# Side-chain changes in a nanobody against PqqA binding protein

The target was PqqA binding protein from Alphaproteobacteria.

Target sequence: MTAIAAVDTVPAFNRGFRLRHDPVRQAWVVLAPERLFLLDEPAVEILKLVDGVRSVPAIVDALAIRYDAPREAIAADVEAMLRDLADKGAIRL

Starting nanobody, numbered sequentially: QLQLVESGGGLVQAGGSMRLSCAASRNIRTFSVGWHRQAPGKQRELVAKILLAFASYADSVKGRFTISRDNTKNTVYLQMNSLKVEDTAVYYCAAERQMDAEVYWGQGTQVTVSS

Backbone model:
Amino acid sequence: MTAIAAVDTVPAFNRGFRLRHDPVRQAWVVLAPERLFLLDEPAVEILKLVDGVRSVPAIVDALAIRYDAPREAIAADVEAMLRDLADKGAIRL
Amino acid sequence: QLQLVESGGGLVQAGGSMRLSCAASRNIRTFSVGWHRQAPGKQRELVAKILLAFASYADSVKGRFTISRDNTKNTVYLQMNSLKVEDTAVYYCAAERQMDAEVYWGQGTQVTVSS
């Protein structure tokens, strides 16, 4: 049995982290146990698709429908962003 | 540490074109990179921003300016077409990572559009 690890990766927020619209700041933020983080819009759009159910390719497919950019570029960028956010402890891969 | 160096500014006639470069000292693939400008006596304003493959623009420059990124050169560009006298400003490159409070700024490059 051969695992298709990249296709099977399903990102999810770690405990204590969640995406929320902050009405005071009128912006989307990541809430963390001891603070919050502002995000710019493309990162927000990626994180809106992190639901513990969608695989990384499914996230890429959804973004490719909405944005005028080659799917391959979207895939590379989404993977890099998800890795960066995982390294920071916000999500798990 | 991230260092940003802008280049490409100068004097140009109205209707002309100019390309600014923002060279980063290291990989900026996951950084949000923006061009800001500050005209004399005005507040600094965001002109264009790119994160990953996604770009956004201030209304005043839509259709005339294009931001782009070359990750192999760690460089972000601002192509400015159909320049107007109102585009005269010092242009600054700024970069920040997501979930990071620190914003890195370049020193700025002067763009002067003459009529």

Every structure here was computed, and every statement about binding rests on a prediction rather than a measurement.

## Round 1: Ala53→Ser

Ala53→Ser in CDR2 left predicted affinity about the same. The alanine's backbone already hydrogen-bonded to target Asp77, and serine added a side-chain bond to that residue. The extra bond may only have repaid the cost of taking a hydroxyl out of water. The parent sequence kept alanine.

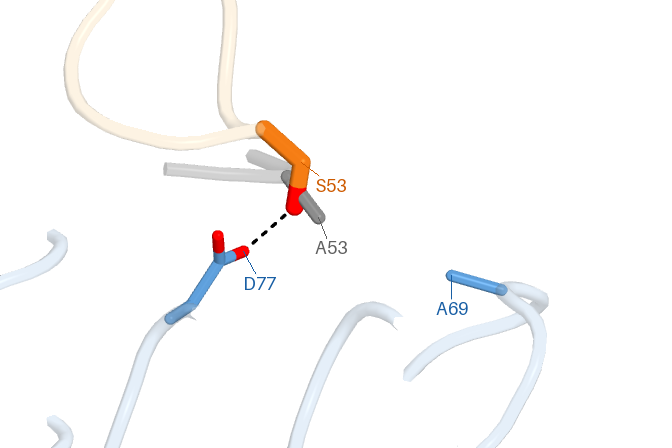
Ala53→Ser near target Ala69 and Asp77, with the old side chain gray, the new one orange and target residues blue. These views use one predicted model apiece and draw its polar contacts as dashes; the text counts only contacts that most of the models share.

## Round 2: Met99→Trp

Met99→Trp in CDR3 was expected to hurt badly. Methionine lay against a hydrophobic patch formed by target Val30, Phe37, Leu85 and Ala90, whereas the tryptophan variant could not be placed reliably. A flexible chain probably fitted where a rigid double ring could not, and Met99 stayed.

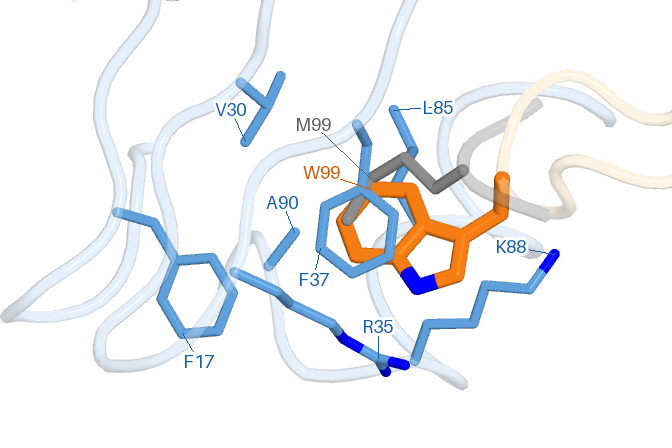
Met99→Trp among target residues including Val30, Phe37, Leu85 and Ala90.

## Round 3: Arg97→Glu

With Arg97→Glu in CDR3, predicted affinity rose. Arginine had formed a salt bridge with target Asp84 while sitting near the like charge of target Lys88. Glutamate reversed this, pairing with Lys88 and lying near Asp84, and binder Gln98 lost a hydrogen bond to target Asp40.

Either residue faced both attraction and repulsion, so the gain suggested that the lysine mattered more from this position. Glu97 entered the parent sequence.

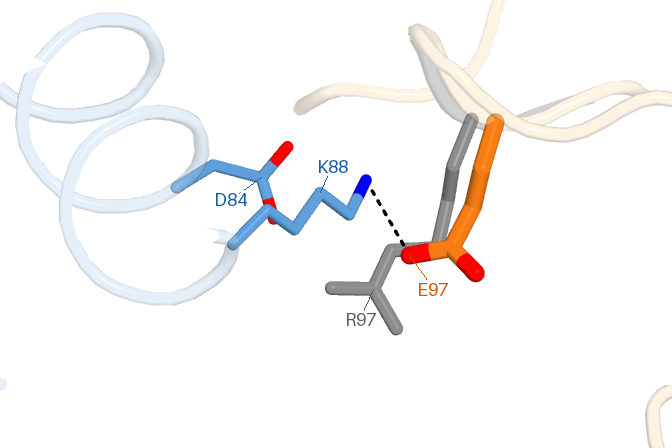
Arg97→Glu with target Asp84 and Lys88.

## Round 4: Leu52→Arg

Leu52→Arg in CDR2 was predicted to destabilize the complex severely. Leucine had rested against target Asp77 and Met81, and with arginine no trustworthy binding mode emerged. Despite the nearby aspartate, a long charged group probably suited the nonpolar surface around Met81 poorly. Leucine was retained.

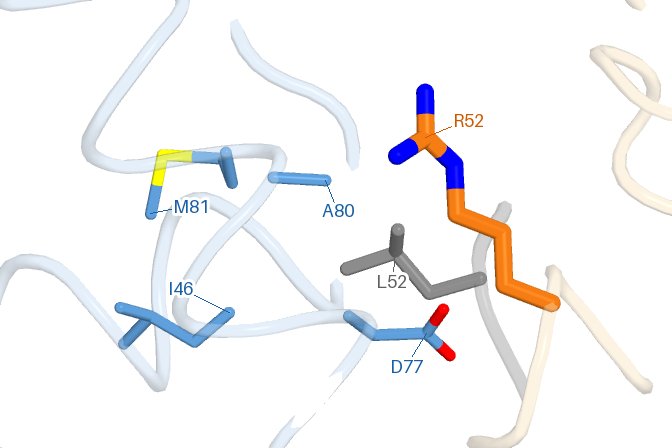
Leu52→Arg with target Ile46, Asp77, Ala80 and Met81.

## Round 5: Ala53→Thr

Ala53→Thr was expected neither to help nor to hurt. Threonine replaced the backbone hydrogen bond to target Asp77 with a side-chain bond and some packing there. As with serine, a small hydroxyl-bearing residue seemed tolerated without adding anything, so alanine remained.

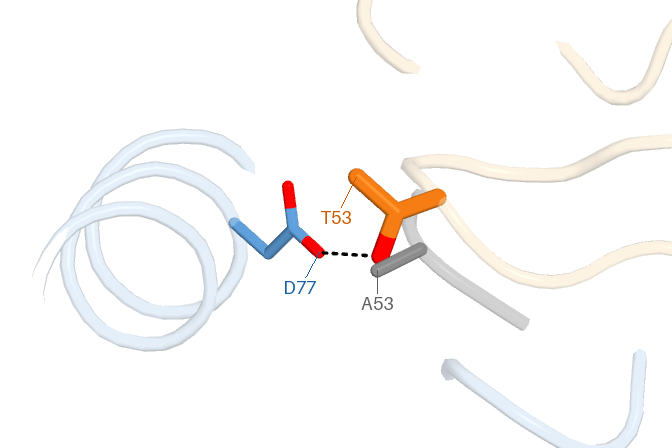
Ala53→Thr beside target Asp77.

## Round 6: Gln98→Trp

Predicted affinity fell sharply with Gln98→Trp in CDR3. Glutamine had hydrogen-bonded to the backbone of target Asp40 and touched target Ala43 and Met81, while its own backbone bonded to target Lys88. The variant's placement was too uncertain to interpret, though tryptophan may simply have been too large. The change was dropped.

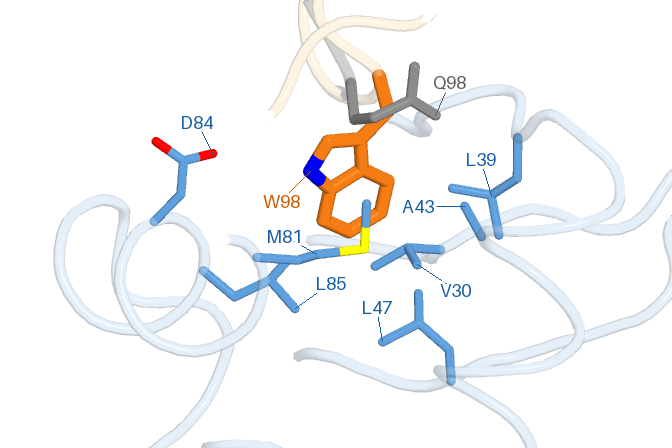
Gln98→Trp among target residues including Leu39, Ala43, Met81 and Leu85.

## Round 7: Arg29→Gly and Glu97→Asp

The variant combining Arg29→Gly in CDR1 with Glu97→Asp was expected to be a weaker binder. Glycine gave up arginine's salt bridge to target Asp77 and its contact with target Ala80, and binder Thr30 came away from target Met81. Asp97 kept the same charged neighbors as glutamate.

The missing arginine looked the likelier cause, but the changes were not tested separately. Neither was kept.

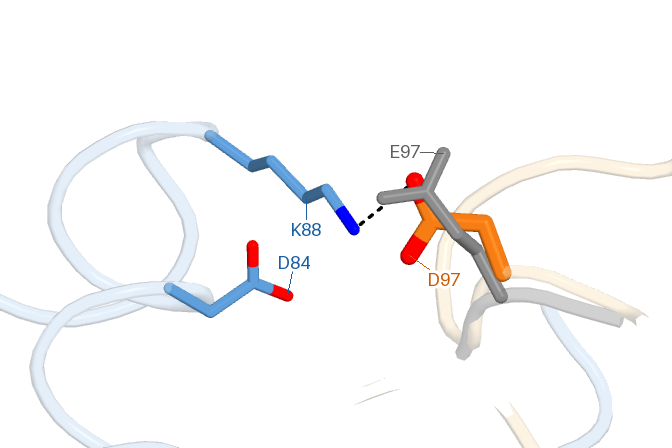
Glu97→Asp with target Asp84 and Lys88.

## Round 8: Lys49→Tyr

Lys49→Tyr in CDR2 was expected to hurt. In the parent sequence, lysine formed a salt bridge with target Asp40, whereas tyrosine only grazed target Pro42. Although binder Gln98 regained its hydrogen bond to Asp40, the ring apparently offered too little in place of the charge pair, and it was not adopted.

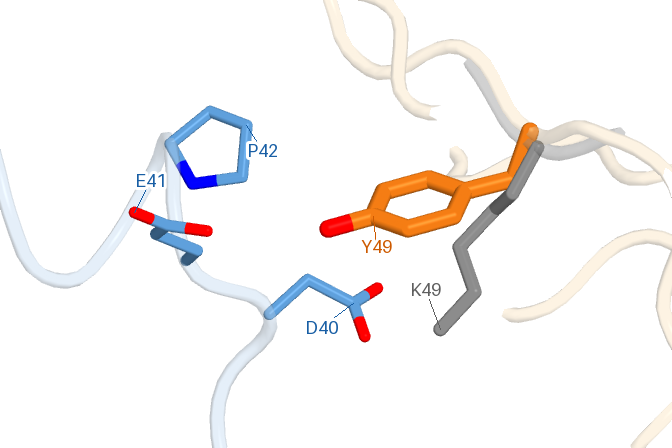
Lys49→Tyr with target Asp40, Glu41 and Pro42.

## Round 9: Gln98→Asn

Gln98→Asn was predicted to destabilize the complex greatly and was discarded. No dependable model of the complex resulted. Asparagine has the same amide on a chain one carbon shorter, so it may have fallen short of the backbone of target Asp40. Taken with the tryptophan result, this suggested a site particular about size and reach.

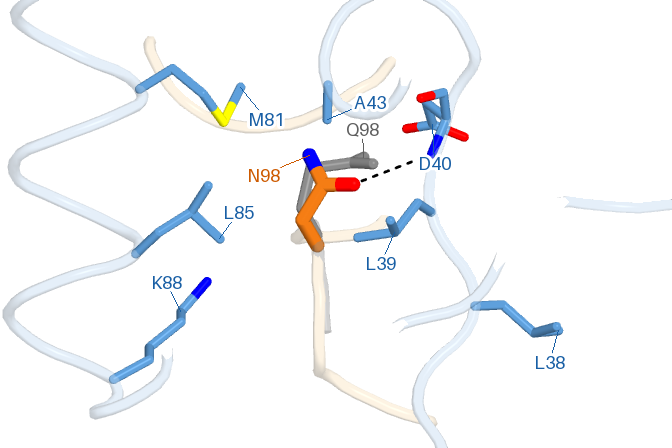
Gln98→Asn among target residues including Asp40, Ala43, Met81 and Lys88.

## Round 10: Thr30→Val and Leu52→Phe

Predicted affinity held roughly steady when Thr30→Val in CDR1 came with Leu52→Phe. The binder's new valine kept threonine's contacts with target Ala80 and Asp84 but not Met81. Phenylalanine kept leucine's contacts and also reached target Ile46, while binder Gln98 lost touch with Met81. Gains and losses may have cancelled, and the parent sequence stood.

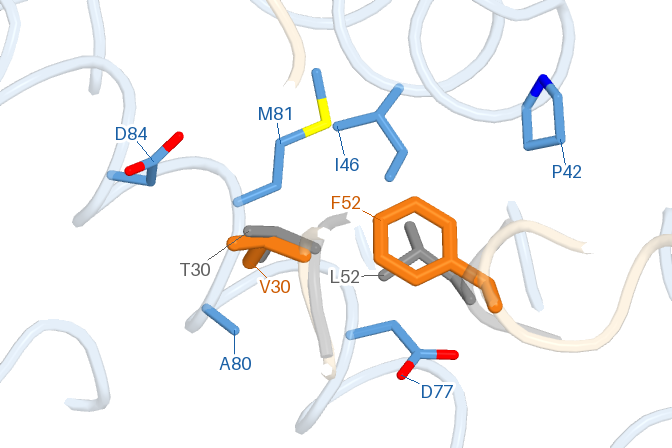
Thr30→Val and Leu52→Phe with target residues including Ile46, Asp77, Ala80, Met81 and Asp84.

## Round 11: Thr30→Phe

Thr30→Phe was expected to give a much weaker binder. The ring touched target Ala80 and Asp84 but lost Met81, and binder Gln98 lost its contact with target Ala43. The valine variant had also lacked that Met81 contact, so bulk seemed the better explanation: a large ring may have disturbed how the loops sat against the target helix. The change was set aside.

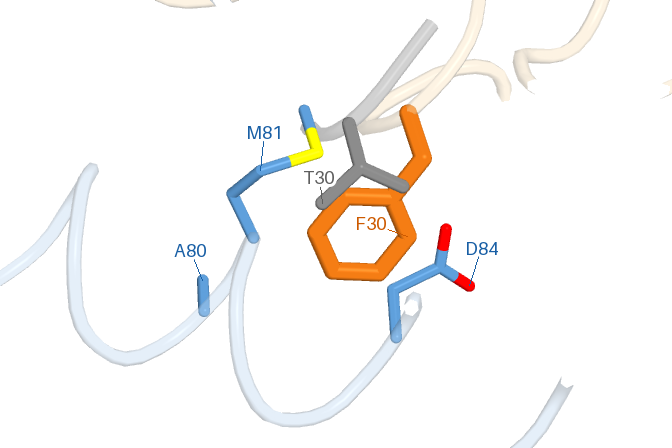
Thr30→Phe with target Ala80, Met81 and Asp84.

## Round 12: Leu51→Ile

Predicted affinity fell with Leu51→Ile in CDR2. Leucine had spanned target Pro42, Ala43 and Met81, but isoleucine reached only Asp40 and Pro42. Binder Gln98 also lost Ala43, though it regained a hydrogen bond to Asp40. Moving the branch closer to the backbone probably loosened the packing across the target's helices, so Leu51 stayed.

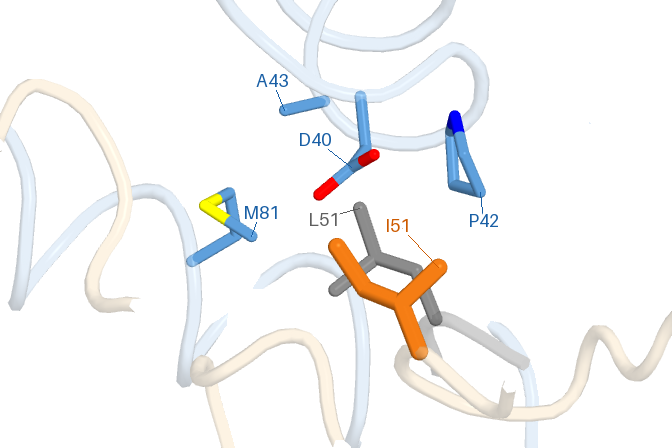
Leu51→Ile with target Asp40, Pro42, Ala43 and Met81.

## Round 13: Thr30→Ile and Ala101→Asp

Together, Thr30→Ile and Ala101→Asp were predicted to stabilize the complex. Ala101 in CDR3 had made no lasting contact, whereas aspartate formed a salt bridge with Arg35 on a target strand. Ile30 lay against target Ala80 and Asp84 without threonine's Met81 contact, and binder Gln98 recovered its hydrogen bond to target Asp40.

The added charge pair was a plausible contributor, but its effect could not be separated from isoleucine's. Both changes joined the parent sequence.

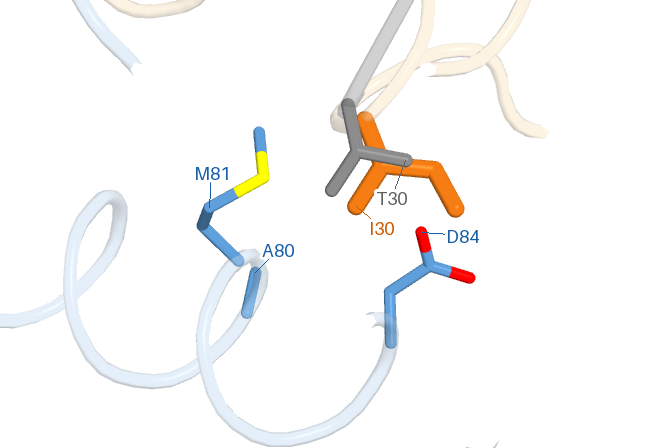
Thr30→Ile with target Ala80, Met81 and Asp84.

## Round 14: Lys49→Ile

Lys49→Ile was expected to help. Isoleucine exchanged the salt bridge with target Asp40 for packing against Asp40 and Pro42. Binder Leu51 shifted from Asp40 onto target Ala43 and Ile46, and binder Arg29 settled against target Asp77. Binder Gln98 lost its packing with Asp40 and its bond to that residue's backbone.

Tyrosine had removed the same salt bridge, so the replacement seemed to be what counted. A compact aliphatic group may have let the neighboring hydrophobic residues seat better. Ile49 was carried forward.

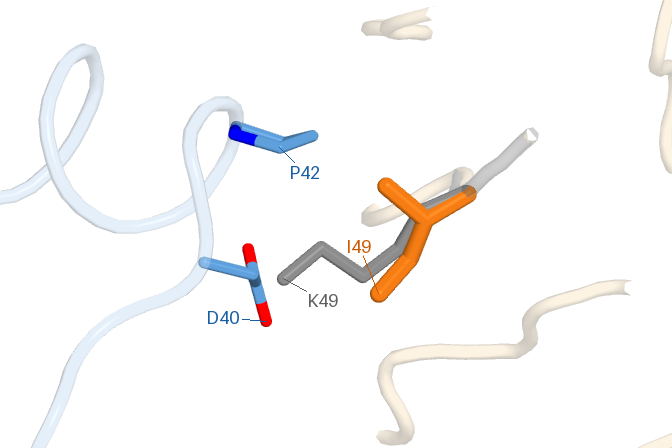
Lys49→Ile with target Asp40 and Pro42, the old binder overlaid on the new pose.

## Round 15: Ala55→Leu

With Ala55→Leu in CDR2, predicted affinity fell steeply. Both side chains merely brushed target Pro42, so the contacts did not explain the loss. The loop may have needed a small residue to hold its shape. Alanine was kept.

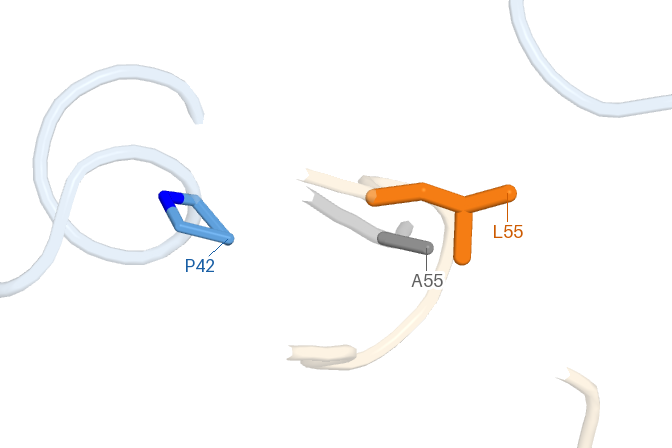
Ala55→Leu beside target Pro42.

## Round 16: Ala55→Leu and Ser56→Arg

Pairing Ala55→Leu with Ser56→Arg in CDR2 was expected to hurt severely. Serine had hydrogen-bonded to target Glu41 and lain against Glu41 and Pro42. Arginine made a salt bridge with Glu41 but left Pro42, and Leu55 had no consistent contact.

Elsewhere, binder Arg29, Ile49 and Leu51 lost packing against target Asp77, Pro42 and Ile46 respectively, while binder Gln98 and Met99 picked up target Ala43 and Phe17. Leu55 alone had already been very costly, so the round showed only that arginine did not rescue it. Both changes were dropped.

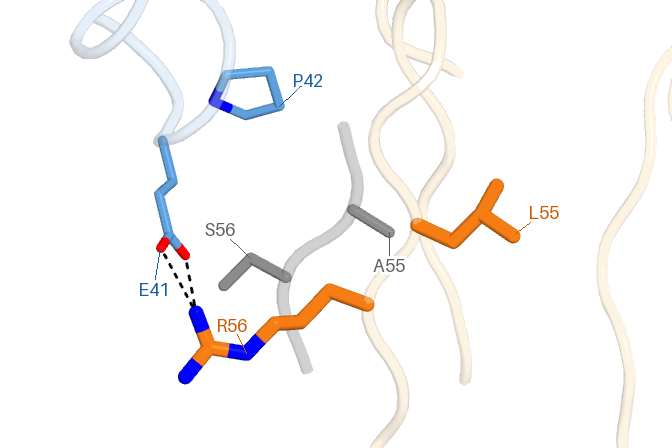
Ala55→Leu and Ser56→Arg with target Glu41 and Pro42.

## Round 17: Leu52→Phe and Gln98→Leu

Leu52→Phe with Gln98→Leu was predicted to destabilize the complex heavily. Leu52 had by now been touching target Ile46, Asp77, Val78 and Met81, and phenylalanine kept only Asp77 and Met81. Leu98 retained the backbone bond to target Lys88 and added contacts with target Ala43, Met81 and Leu85. However, binder Arg29, Ala53 and Phe54 lost packing against target Asp77, Tyr67 and Arg66 respectively.

Phe52 had been tolerated in round 10, which cast suspicion on Leu98, but the background differed and neither change was isolated. The parent sequence was retained.

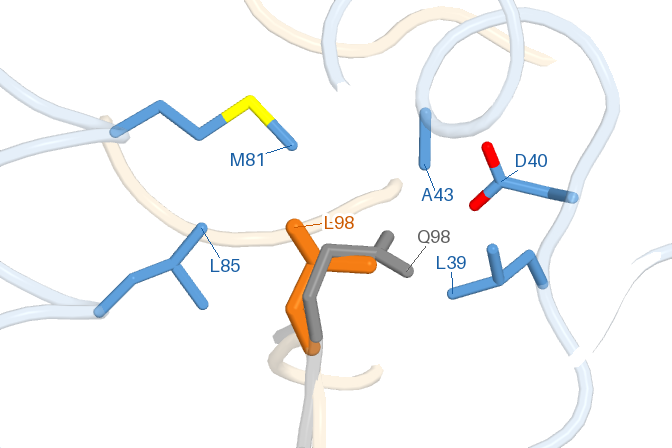
Gln98→Leu with target Leu39, Asp40, Ala43, Met81 and Leu85.

## The resulting design

The best design came from round 14 and carried Thr30→Ile, Lys49→Ile, Arg97→Glu and Ala101→Asp. Its interface was modelled with confidence, and it was expected to be a far stronger binder than the start.

Final sequence: QLQLVESGGGLVQAGGSMRLSCAASRNIRIFSVGWHRQAPGKQRELVAIILLAFASYADSVKGRFTISRDNTKNTVYLQMNSLKVEDTAVYYCAAEEQMDDEVYWGQGTQVTVSS

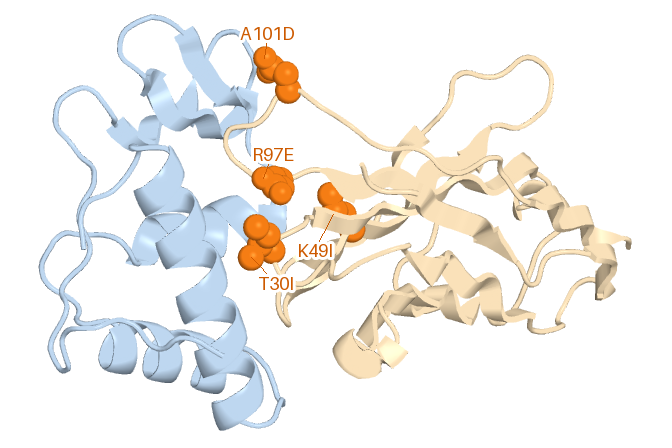
The whole final complex, with the target pale blue, the binder pale orange and side chains that differ from the start as orange spheres.

## What this target wants from a binder

The predictions favored a largely aliphatic center. Binder Ile49, Leu51 and Leu52 covered the target's helical surface around Pro42, Ile46 and Met81, flanked by binder Ile30 near target Ala80 and binder Phe54 reaching target Leu63 and Tyr67. Flexible Met99 suited the patch at target Val30, Phe37 and Leu85. Glutamine remained the preferred residue at binder position 98, although its final contacts did not show why.

Around that center, the favored design matched charges. Binder Arg29 and framework Arg69 paired with target Asp77, binder Glu97 with target Lys88, and binder Asp101 with target Arg35. The binder's Ser32 and Ser56 supplied hydrogen bonds to target Asp40 and Glu41.

The predictions argued against large rings at binder positions 30, 49, 98 and 99, arginine at 52, isoleucine at 51, leucine at 55 and a shortened amide at 98. Adding a hydroxyl at 53 brought no expected benefit.